# Reshaping a minibinder against L-2-amino-thiazoline-4-carboxylic acid hydrolase

The starting design was a 73-residue, three-helix minibinder modelled against a helical surface of L-2-amino-thiazoline-4-carboxylic acid hydrolase from Methanomicrobium. All structures and effects on binding here came from computational prediction, and none was measured.

Target sequence: MQDFDEKKKAEIRWNIAADFANYMPVVFDEEFRKISAGRCDAKIKEAESKIFSEAAKREKKYALSLNMPVDTAYDVAKTHEFLSSAIFGSEMKLEITKERNDSARITVKSCPLLKTSLERGTDIRITAESCSVYSKTAVKSLNPKYVLVQQKSMCNMDGECELLVIKK

Starting binder: MSVEEVRREMQKDFFQIKIDVALEFLLEEGLMEEDDPPEFVRDAADFKRDFFDNPDVSDEELRRRFREIAERR

In silico complex, binder last:
Amino acid sequence: MQDFDEKKKAEIRWNIAADFANYMPVVFDEEFRKISAGRCDAKIKEAESKIFSEAAKREKKYALSLNMPVDTAYDVAKTHEFLSSAIFGSEMKLEITKERNDSARITVKSCPLLKTSLERGTDIRITAESCSVYSKTAVKSLNPKYVLVQQKSMCNMDGECELLVIKK
Amino acid sequence: MSVEEVRREMQKDFFQIKIDVALEFLLEEGLMEEDDPPEFVRDAADFKRDFFDNPDVSDEELRRRFREIAERR
């Protein structure tokens, strides 16, 4: 009984942190643009990319700490899905399919980052770039034998995101 | 480490990275003075501290603070 209640409390805390993580790119972008009076757009984009690339690099540390597999494309995709949910929350819906030649397909049907950007009416291009930087950097960090390639993007008017983890 | 501990540490890392990069950008571009960060950075840093380091802050209070930051206009 107490262990169940503590797990519920931990899940609530996880979702609060995820809400903050999904909203803060929007809030920071708006505030940076106000303070700079529109003069620093390229530097703001660089800052957002740096945030997401640095966060993505941390996936390697935590994959090792949890002894998570990274030996195949499917392993990398599954480990990335699990670790990225720590930041972006449980509403990120991914389907991962093992494919031939040691490749994996990630299908995303619900993205809290995009949902937040649409609700706020902000520039979806920044969201798309941040997602691309994060996912590509995470896969490379988990196992440099692999790269992530975007096939479809909801941020580019597709009905779902499709990502491939393949050998370099 | 446990799954819950990793989740917490990843969240903490993400918040800290955002704050550090925000401060670095503002300082490098001459948009803030040393030790005088703008309100939105201060509010985010205060939220992070209370969320991760203050066990007495309720989930309801944390949600309220998040809303104030997220709905800033």
């Amino acid at each position: 009984m107490q262990d169940f209640d503590e797990k519920k409390k931990a899940e609530i805390r996880w979702n609060i942190a995820a809400d903050f993580a999904n909203y803060m790119p929007v809030v920071f972008d708006e505030e940076f643009r106000k303070i700079s009076a529109g003069r620093c757009d390229a530097k703001i984009k660089e800052a957002e990319s740096k945030i997401f690339s640095e966060a993505a690099k941390r996936e390697k540390k935590y994959a090792l700490s949890l002894n998570m597999p990274v030996d195949t494309a499917y392993d990398v995709a599954k480990t990335h899905e699990f670790l990225s949910s720590a930041i972006f929350g449980s509403e990120m819906k991914l389907e991962i399919t093992k494919e031939r030649n040691d490749s994996a397909r990630i299908t995303v049907k619900s993205c809290p980052l995009l949902k937040t950007s649409l609700e706020r009416g902000t520039d979806i291009r920044i969201t798309a770039e941040s997602c691309s930087v994060y996912s590509k950097t995470a896969v490379k960090s988990l196992n440099p034998k692999y790269v992530l390639v975007q096939q479809k993007s909801m941020c580019n008017m597709d009905g779902e995101c499709e990502l491939l983890v393949i050998k370099k | 480490m446990s799954v819950e501990e990793v989740r917490r540490e990843m969240q903490k890392d993400f918040f800290q990275i955002k704050i550090d990069v925000a401060l670095e950008f503002l300082l490098e571009e001459g948009l803030m003075e040393e030790d005088d960060p703008p309100e939105f950075v201060r509010d985010a840093a205060d939220f992070k501290r209370d969320f991760f380091d203050n066990p007495d802050v309720s989930d309801e209070e944390l949600r309220r603070r998040f809303r104030e930051i997220a709905e800033r206009r």

Binder helix 1 ran from target Y62 and F82, past I87 and I51, to F32. Its D13 and E24 formed salt bridges with target R58 and K50. Helices 2 and 3 covered target R13, I16, F20 and their neighbors. Every swap below was made in the binder, on the running best.

## Design 1

M1R, V6E, Q11G and I17M gave a large predicted loss. In helix 1, E6 lost valine's packing on target Y62, G11 gave up a hydrogen bond to the target A86 backbone, and M17 shifted from target I51 toward R58. R1 found no lasting partner. Charging a nonpolar contact and placing glycine in a helix were both plausible costs.

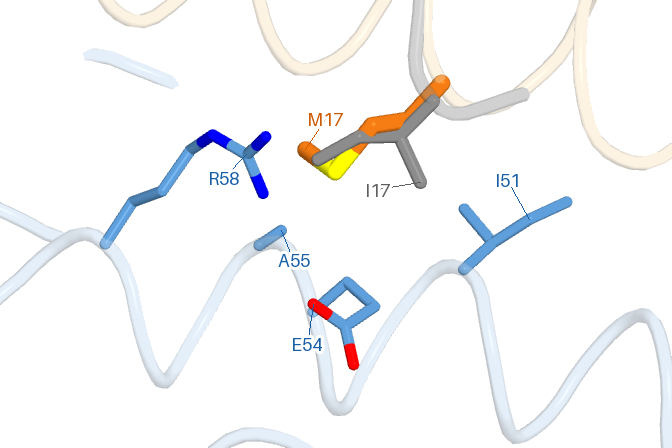
I17M beside target I51, E54, A55 and R58, with the old side chain gray, the new one orange and target residues blue. Throughout, dashed lines are the polar contacts of just the one model drawn; a bond that most other predictions lack is treated as absent in the text.

## Design 2

L23K, A44S and R63L left predicted binding about the same. Position 23 stayed off the target, while S44 in helix 2 lost alanine's contact with target F28. L63 in helix 3 lay against target I16 as arginine had, suggesting that this contact needed only hydrocarbon.

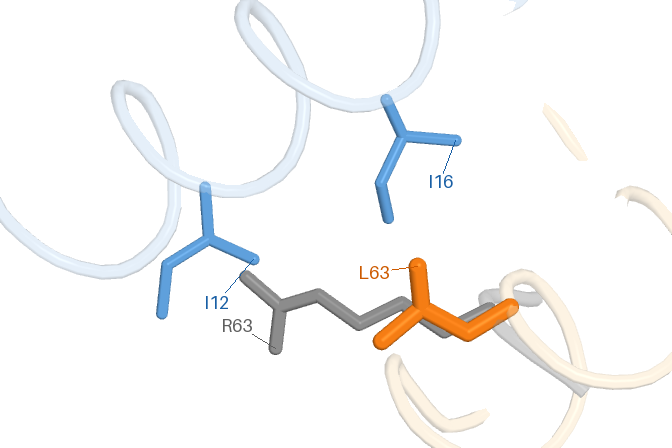
R63L with target I12 and I16.

## Design 3

With E9Q, F47Y and A70L, the predicted effect was neutral. Each kept its partner: Q9 on target Y62, Y47 on target F20 and L70 on target Y23. The hydrogen bond from position 70 to target R120 also survived, as suited a bond made through the binder's backbone.

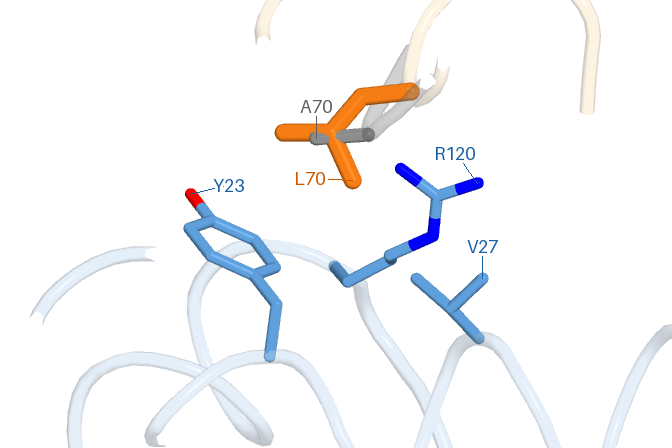
A70L near target Y23, V27 and R120.

## Design 4

Q11Y, F25S, F40Y and I69F produced no clear predicted change. Y11 spread across target W14, A17, A18, A21 and I87, and F69 in helix 3 added target F20, V27 and F28. However, the small S25 lost target C40, K43 and I44, and Y40 left target F32. New and lost packing may have cancelled.

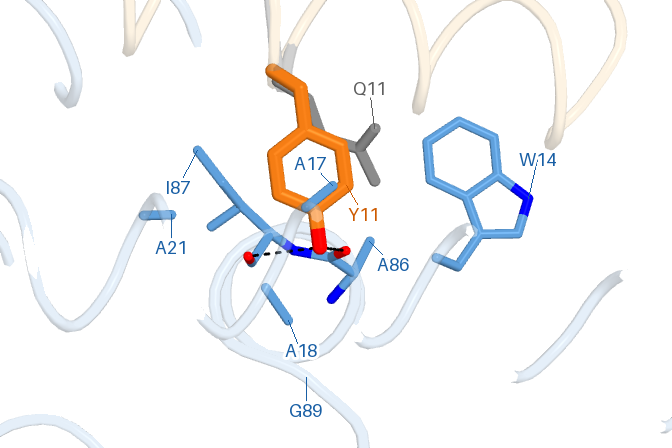
Q11Y among target W14, A17, A18, A21, A86 and I87.

## Design 5

V3I, R7P, L31Q and E71Y were predicted to destabilize the complex severely. P7 lost arginine's contact with target W14, and proline, lacking a backbone NH, may have strained helix 1. In the following loop, Q31 kept target I35 but lost S36. I3 stayed on target F82, and Y71 gained a hydrogen bond to target Y23.

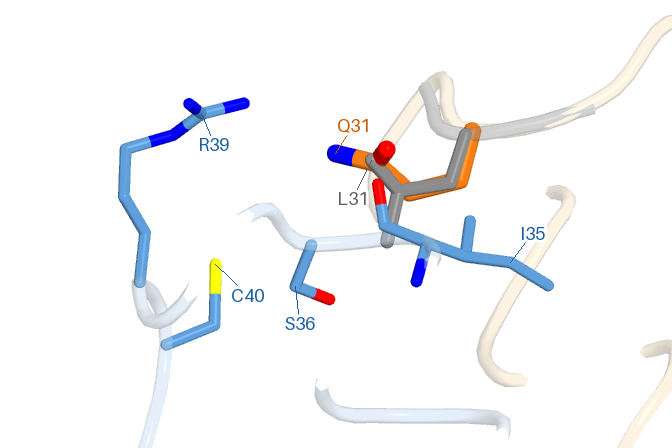
L31Q beside target I35, S36, R39 and C40.

## Design 6

The predicted effect of F15Y, E24D and F40Y was negative. The shorter D24 lost the salt bridge to target K50. Y40 in helix 2 moved from target F32 and I35 toward M24 and V27, while Y15 hydrogen-bonded to the target backbone at A17 and A21. F40Y had also appeared in a neutral design, so its share was uncertain.

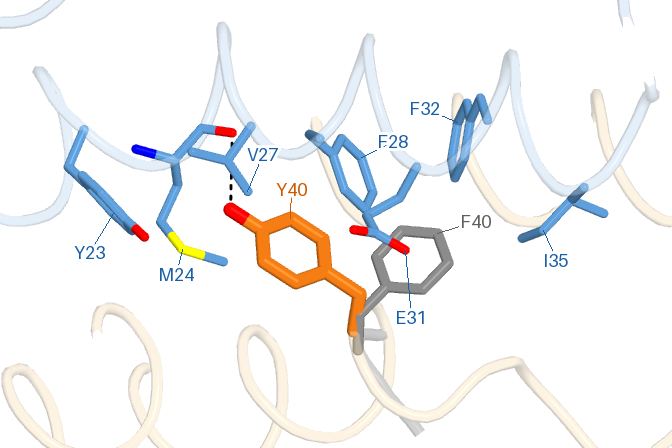
F40Y among target M24, V27, F28, E31, F32 and I35.

## Design 7

M10S, I17N, E24Q and F40L made little predicted difference. S10 lost target L83, A86 and I87, N17 only grazed target I51, Q24 gave up the bridge to target K50, and L40 left target F32 and I35. The contacts did not explain this tolerance.

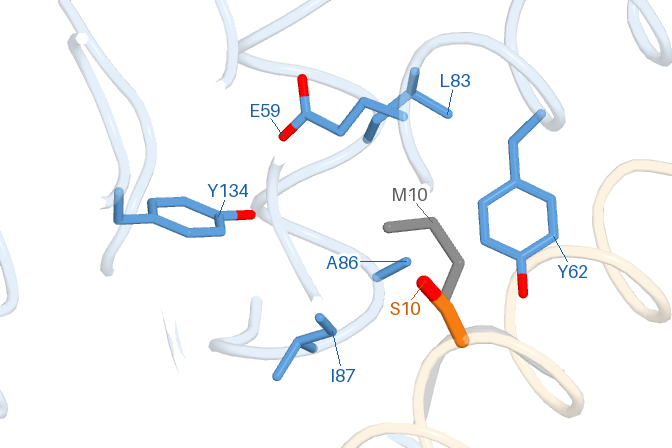
M10S with target E59, Y62, L83, A86 and I87.

## Design 8

D13Q, E29Q and P38R brought a predicted loss. Q13 hydrogen-bonded to target R58 and Y62 but, being neutral, could not keep the salt bridge. Q29 moved from target K43 to C40, and R38 in the loop lost proline's contact with target I35. Binder L26 and F40 also left that isoleucine, so weaker nonpolar cover may have contributed.

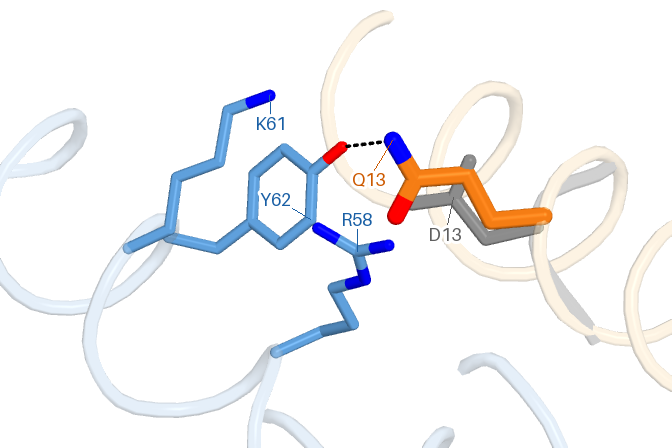
D13Q facing target R58, K61 and Y62.

## Design 9

M1Q, L31V and F51L were predicted to destabilize the complex. The shorter V31 no longer reached target S36, while Q1 gained a hydrogen bond to target S65. L51 in helix 2 retained phenylalanine's contacts with target R13, I16 and A17. These modest changes offered no clear cause.

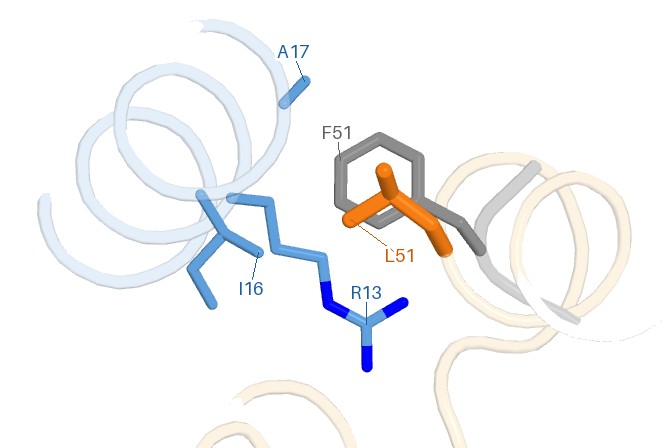
F51L against target R13, I16 and A17.

## Design 10

For D13E, F25M, F51L and L62Y, the predicted effect was negative. E13 kept the bridge to target R58 and added one to K61, Y62 of the binder settled on target R13 and I16, and L51 kept its partners. M25 lost target C40, perhaps because a flexible chain filled that patch less well than a ring.

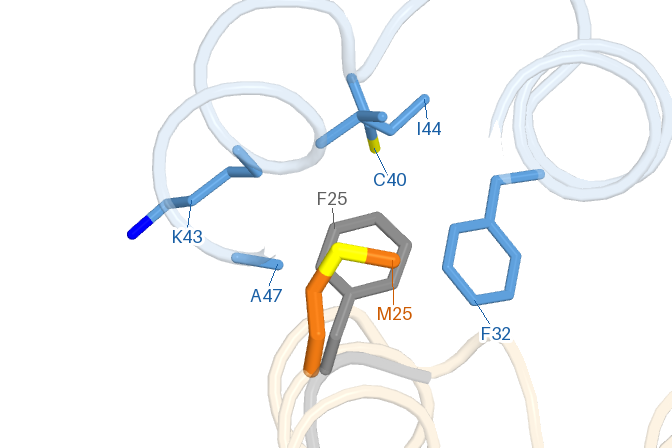
F25M beside target F32, C40, K43, I44 and A47.

## Design 11

V6T, I17K, L26Q and A44K led to a large predicted loss. K17 left target A55 and placed a positive charge near target K50, whose bridge to binder E24 disappeared. Repulsion was a plausible cause, though Q26 also lost target I35 and K44 pushed a charge among target F20, M24 and F28. T6 kept valine's partners.

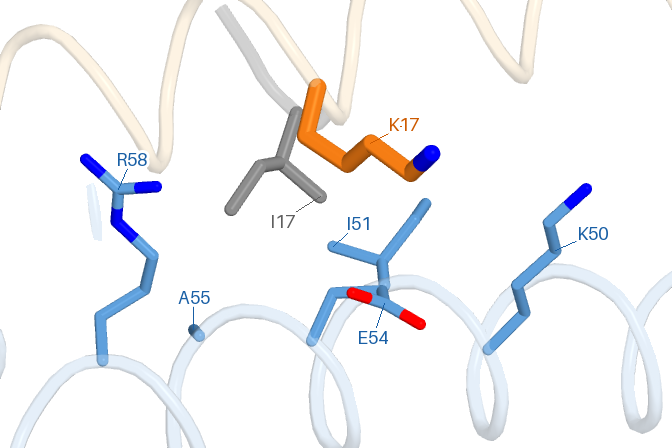
I17K near target K50, I51, E54, A55 and R58.

## Design 12

Predicted binding held level with R7H, A44H and I69E. H7 preserved the packing on target W14 and A86, and H44 added target M24 alongside F28. E69 lost target M24 and sat largely clear of the surface, which may have made its charge tolerable.

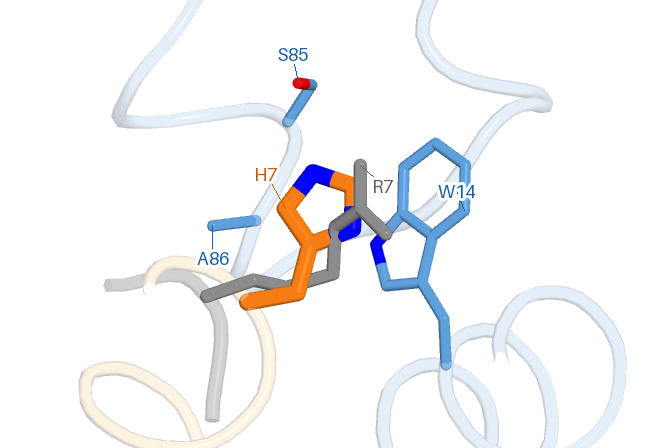
R7H with target W14, S85 and A86.

## Design 13

M10F, F15H, K18F and F66K yielded neither a predicted gain nor a loss. F10 extended to target A55, R58 and E59, F18 added target P25, and H15 traded target A17 for M24. K66 in helix 3 lost target Y23. Broader packing along helix 1 thus brought no net benefit in this combination.

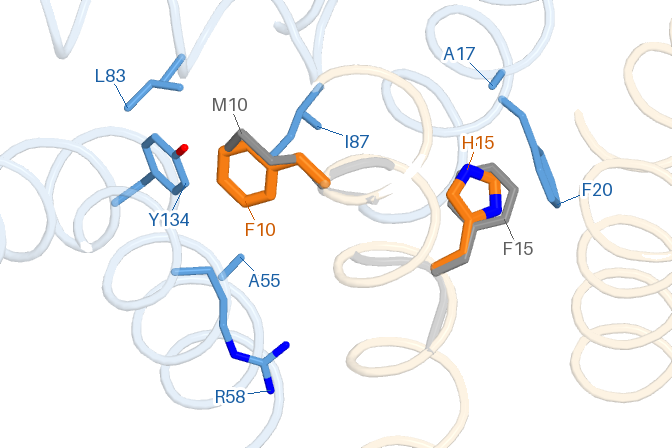
M10F and F15H with target A17, F20, A55, R58, L83 and I87.

## Design 14

K18R, F40W, F47R and F66Y resulted in a predicted loss. R18 exchanged target I51 for F20, and R47 stayed on that same ring, placing positive charges on a nonpolar patch. The bulkier W40 lost target F28 and I35, and Y66 left target D19, F20 and Y23 for I16. Both charge and shape may have fitted poorly.

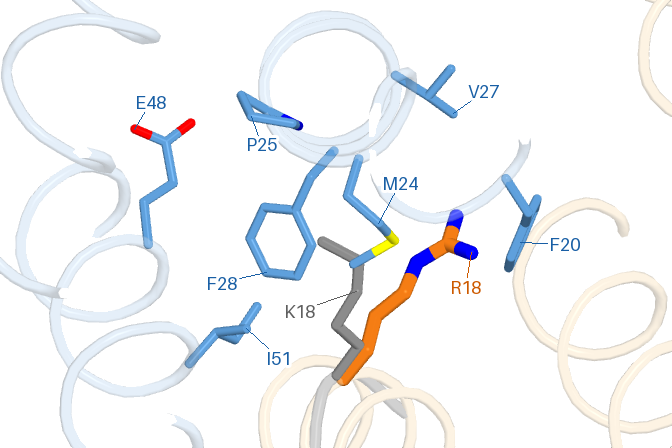
R18 replacing lysine (K18R) among target F20, M24, P25, F28 and I51.

## Design 15

F15H, K18Y, D59E and A70I were predicted to stabilize the complex, and this became the running best. Y18 kept lysine's partners and added target P25 and F52, a hydrophobic setting suited to a ring. H15 added target M24. In helix 3, the longer E59 kept the bridge to target R13 while reaching K9, and I70 added target V27. F15H and an aromatic at 18 had already appeared in a neutral design, so the credit stayed with the combination.

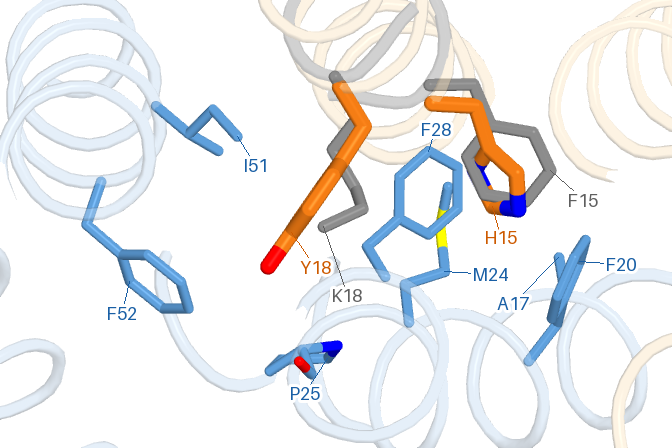
K18Y and F15H among target A17, F20, M24, P25, F28, I51 and F52.

## Design 16

On the new running best, V6I, F25V and I70M had a negative predicted effect. V25 retained only target F32, uncovering C40, K43, I44 and A47. I6 traded target Y62 for F82, and M70 lost target V27 and the bond to R120. Reduced coverage probably contributed.

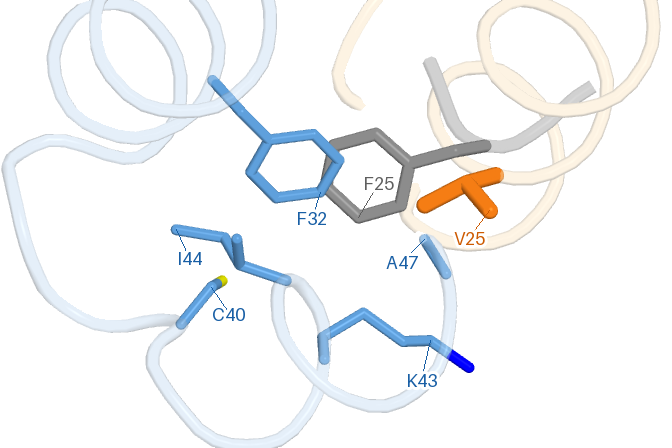
F25V beside target F32, C40, K43, I44 and A47.

## Design 17

F51V, R63L and F66A delivered a predicted gain and were carried forward. V51 lost target I16 but kept A17 and the backbone hydrogen bond to target R13. L63 stayed on target I16, while A66 gave up packing on target D19, F20 and Y23. Binder R7 gained a salt bridge to target E11. Smaller side chains may have let the helices settle differently, though no swap was tested alone.

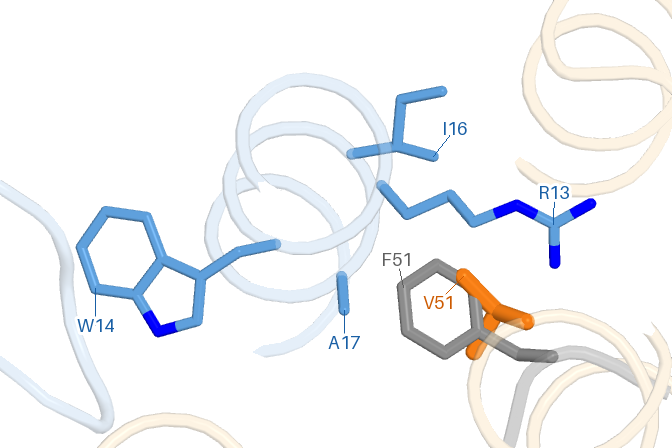
F51V near target R13, W14, I16 and A17.

## The best design

Design 17 was the best overall, with a confidently predicted interface. It differed from the start by F15H, K18Y, F51V, D59E, R63L, F66A and A70I.

Final binder: MSVEEVRREMQKDFHQIYIDVALEFLLEEGLMEEDDPPEFVRDAADFKRDVFDNPDVSEEELLRRAREIIERR

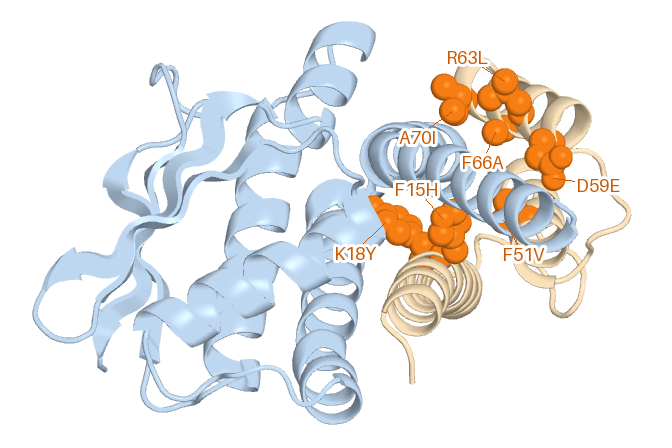
The final complex, with the target pale blue, the binder pale orange and the changed side chains as orange spheres.

## What the predictions favor

The predictions favored a largely nonpolar face on binder helix 1: V6 on target Y62 and L66, M10 and F14 around target I87, Y18 on target F28 and F52, and F25 on target F32 and I44. Binder L26, L31 and F40 covered target I35. Polar support came from binder Q11 and H15 bonding to the target backbone, and from acidic D13, E24 and E59 facing target R58, K50 and R13.

In helices 2 and 3, the favored combination was compact V51 and A66 with aliphatic L63 and I70, along the target helix running from R13 to Y23.

Changes to avoid included proline or glycine within helix 1, positive charge at binder 17 near target K50, and arginine at binder 18 or 47. Every design that replaced binder V6, D13 or L31 gave a predicted loss, whereas positions 10 and 69 tolerated varied chemistry. Because swaps always came in groups, these preferences remained inferences, and extra contacts alone did not ensure a predicted gain.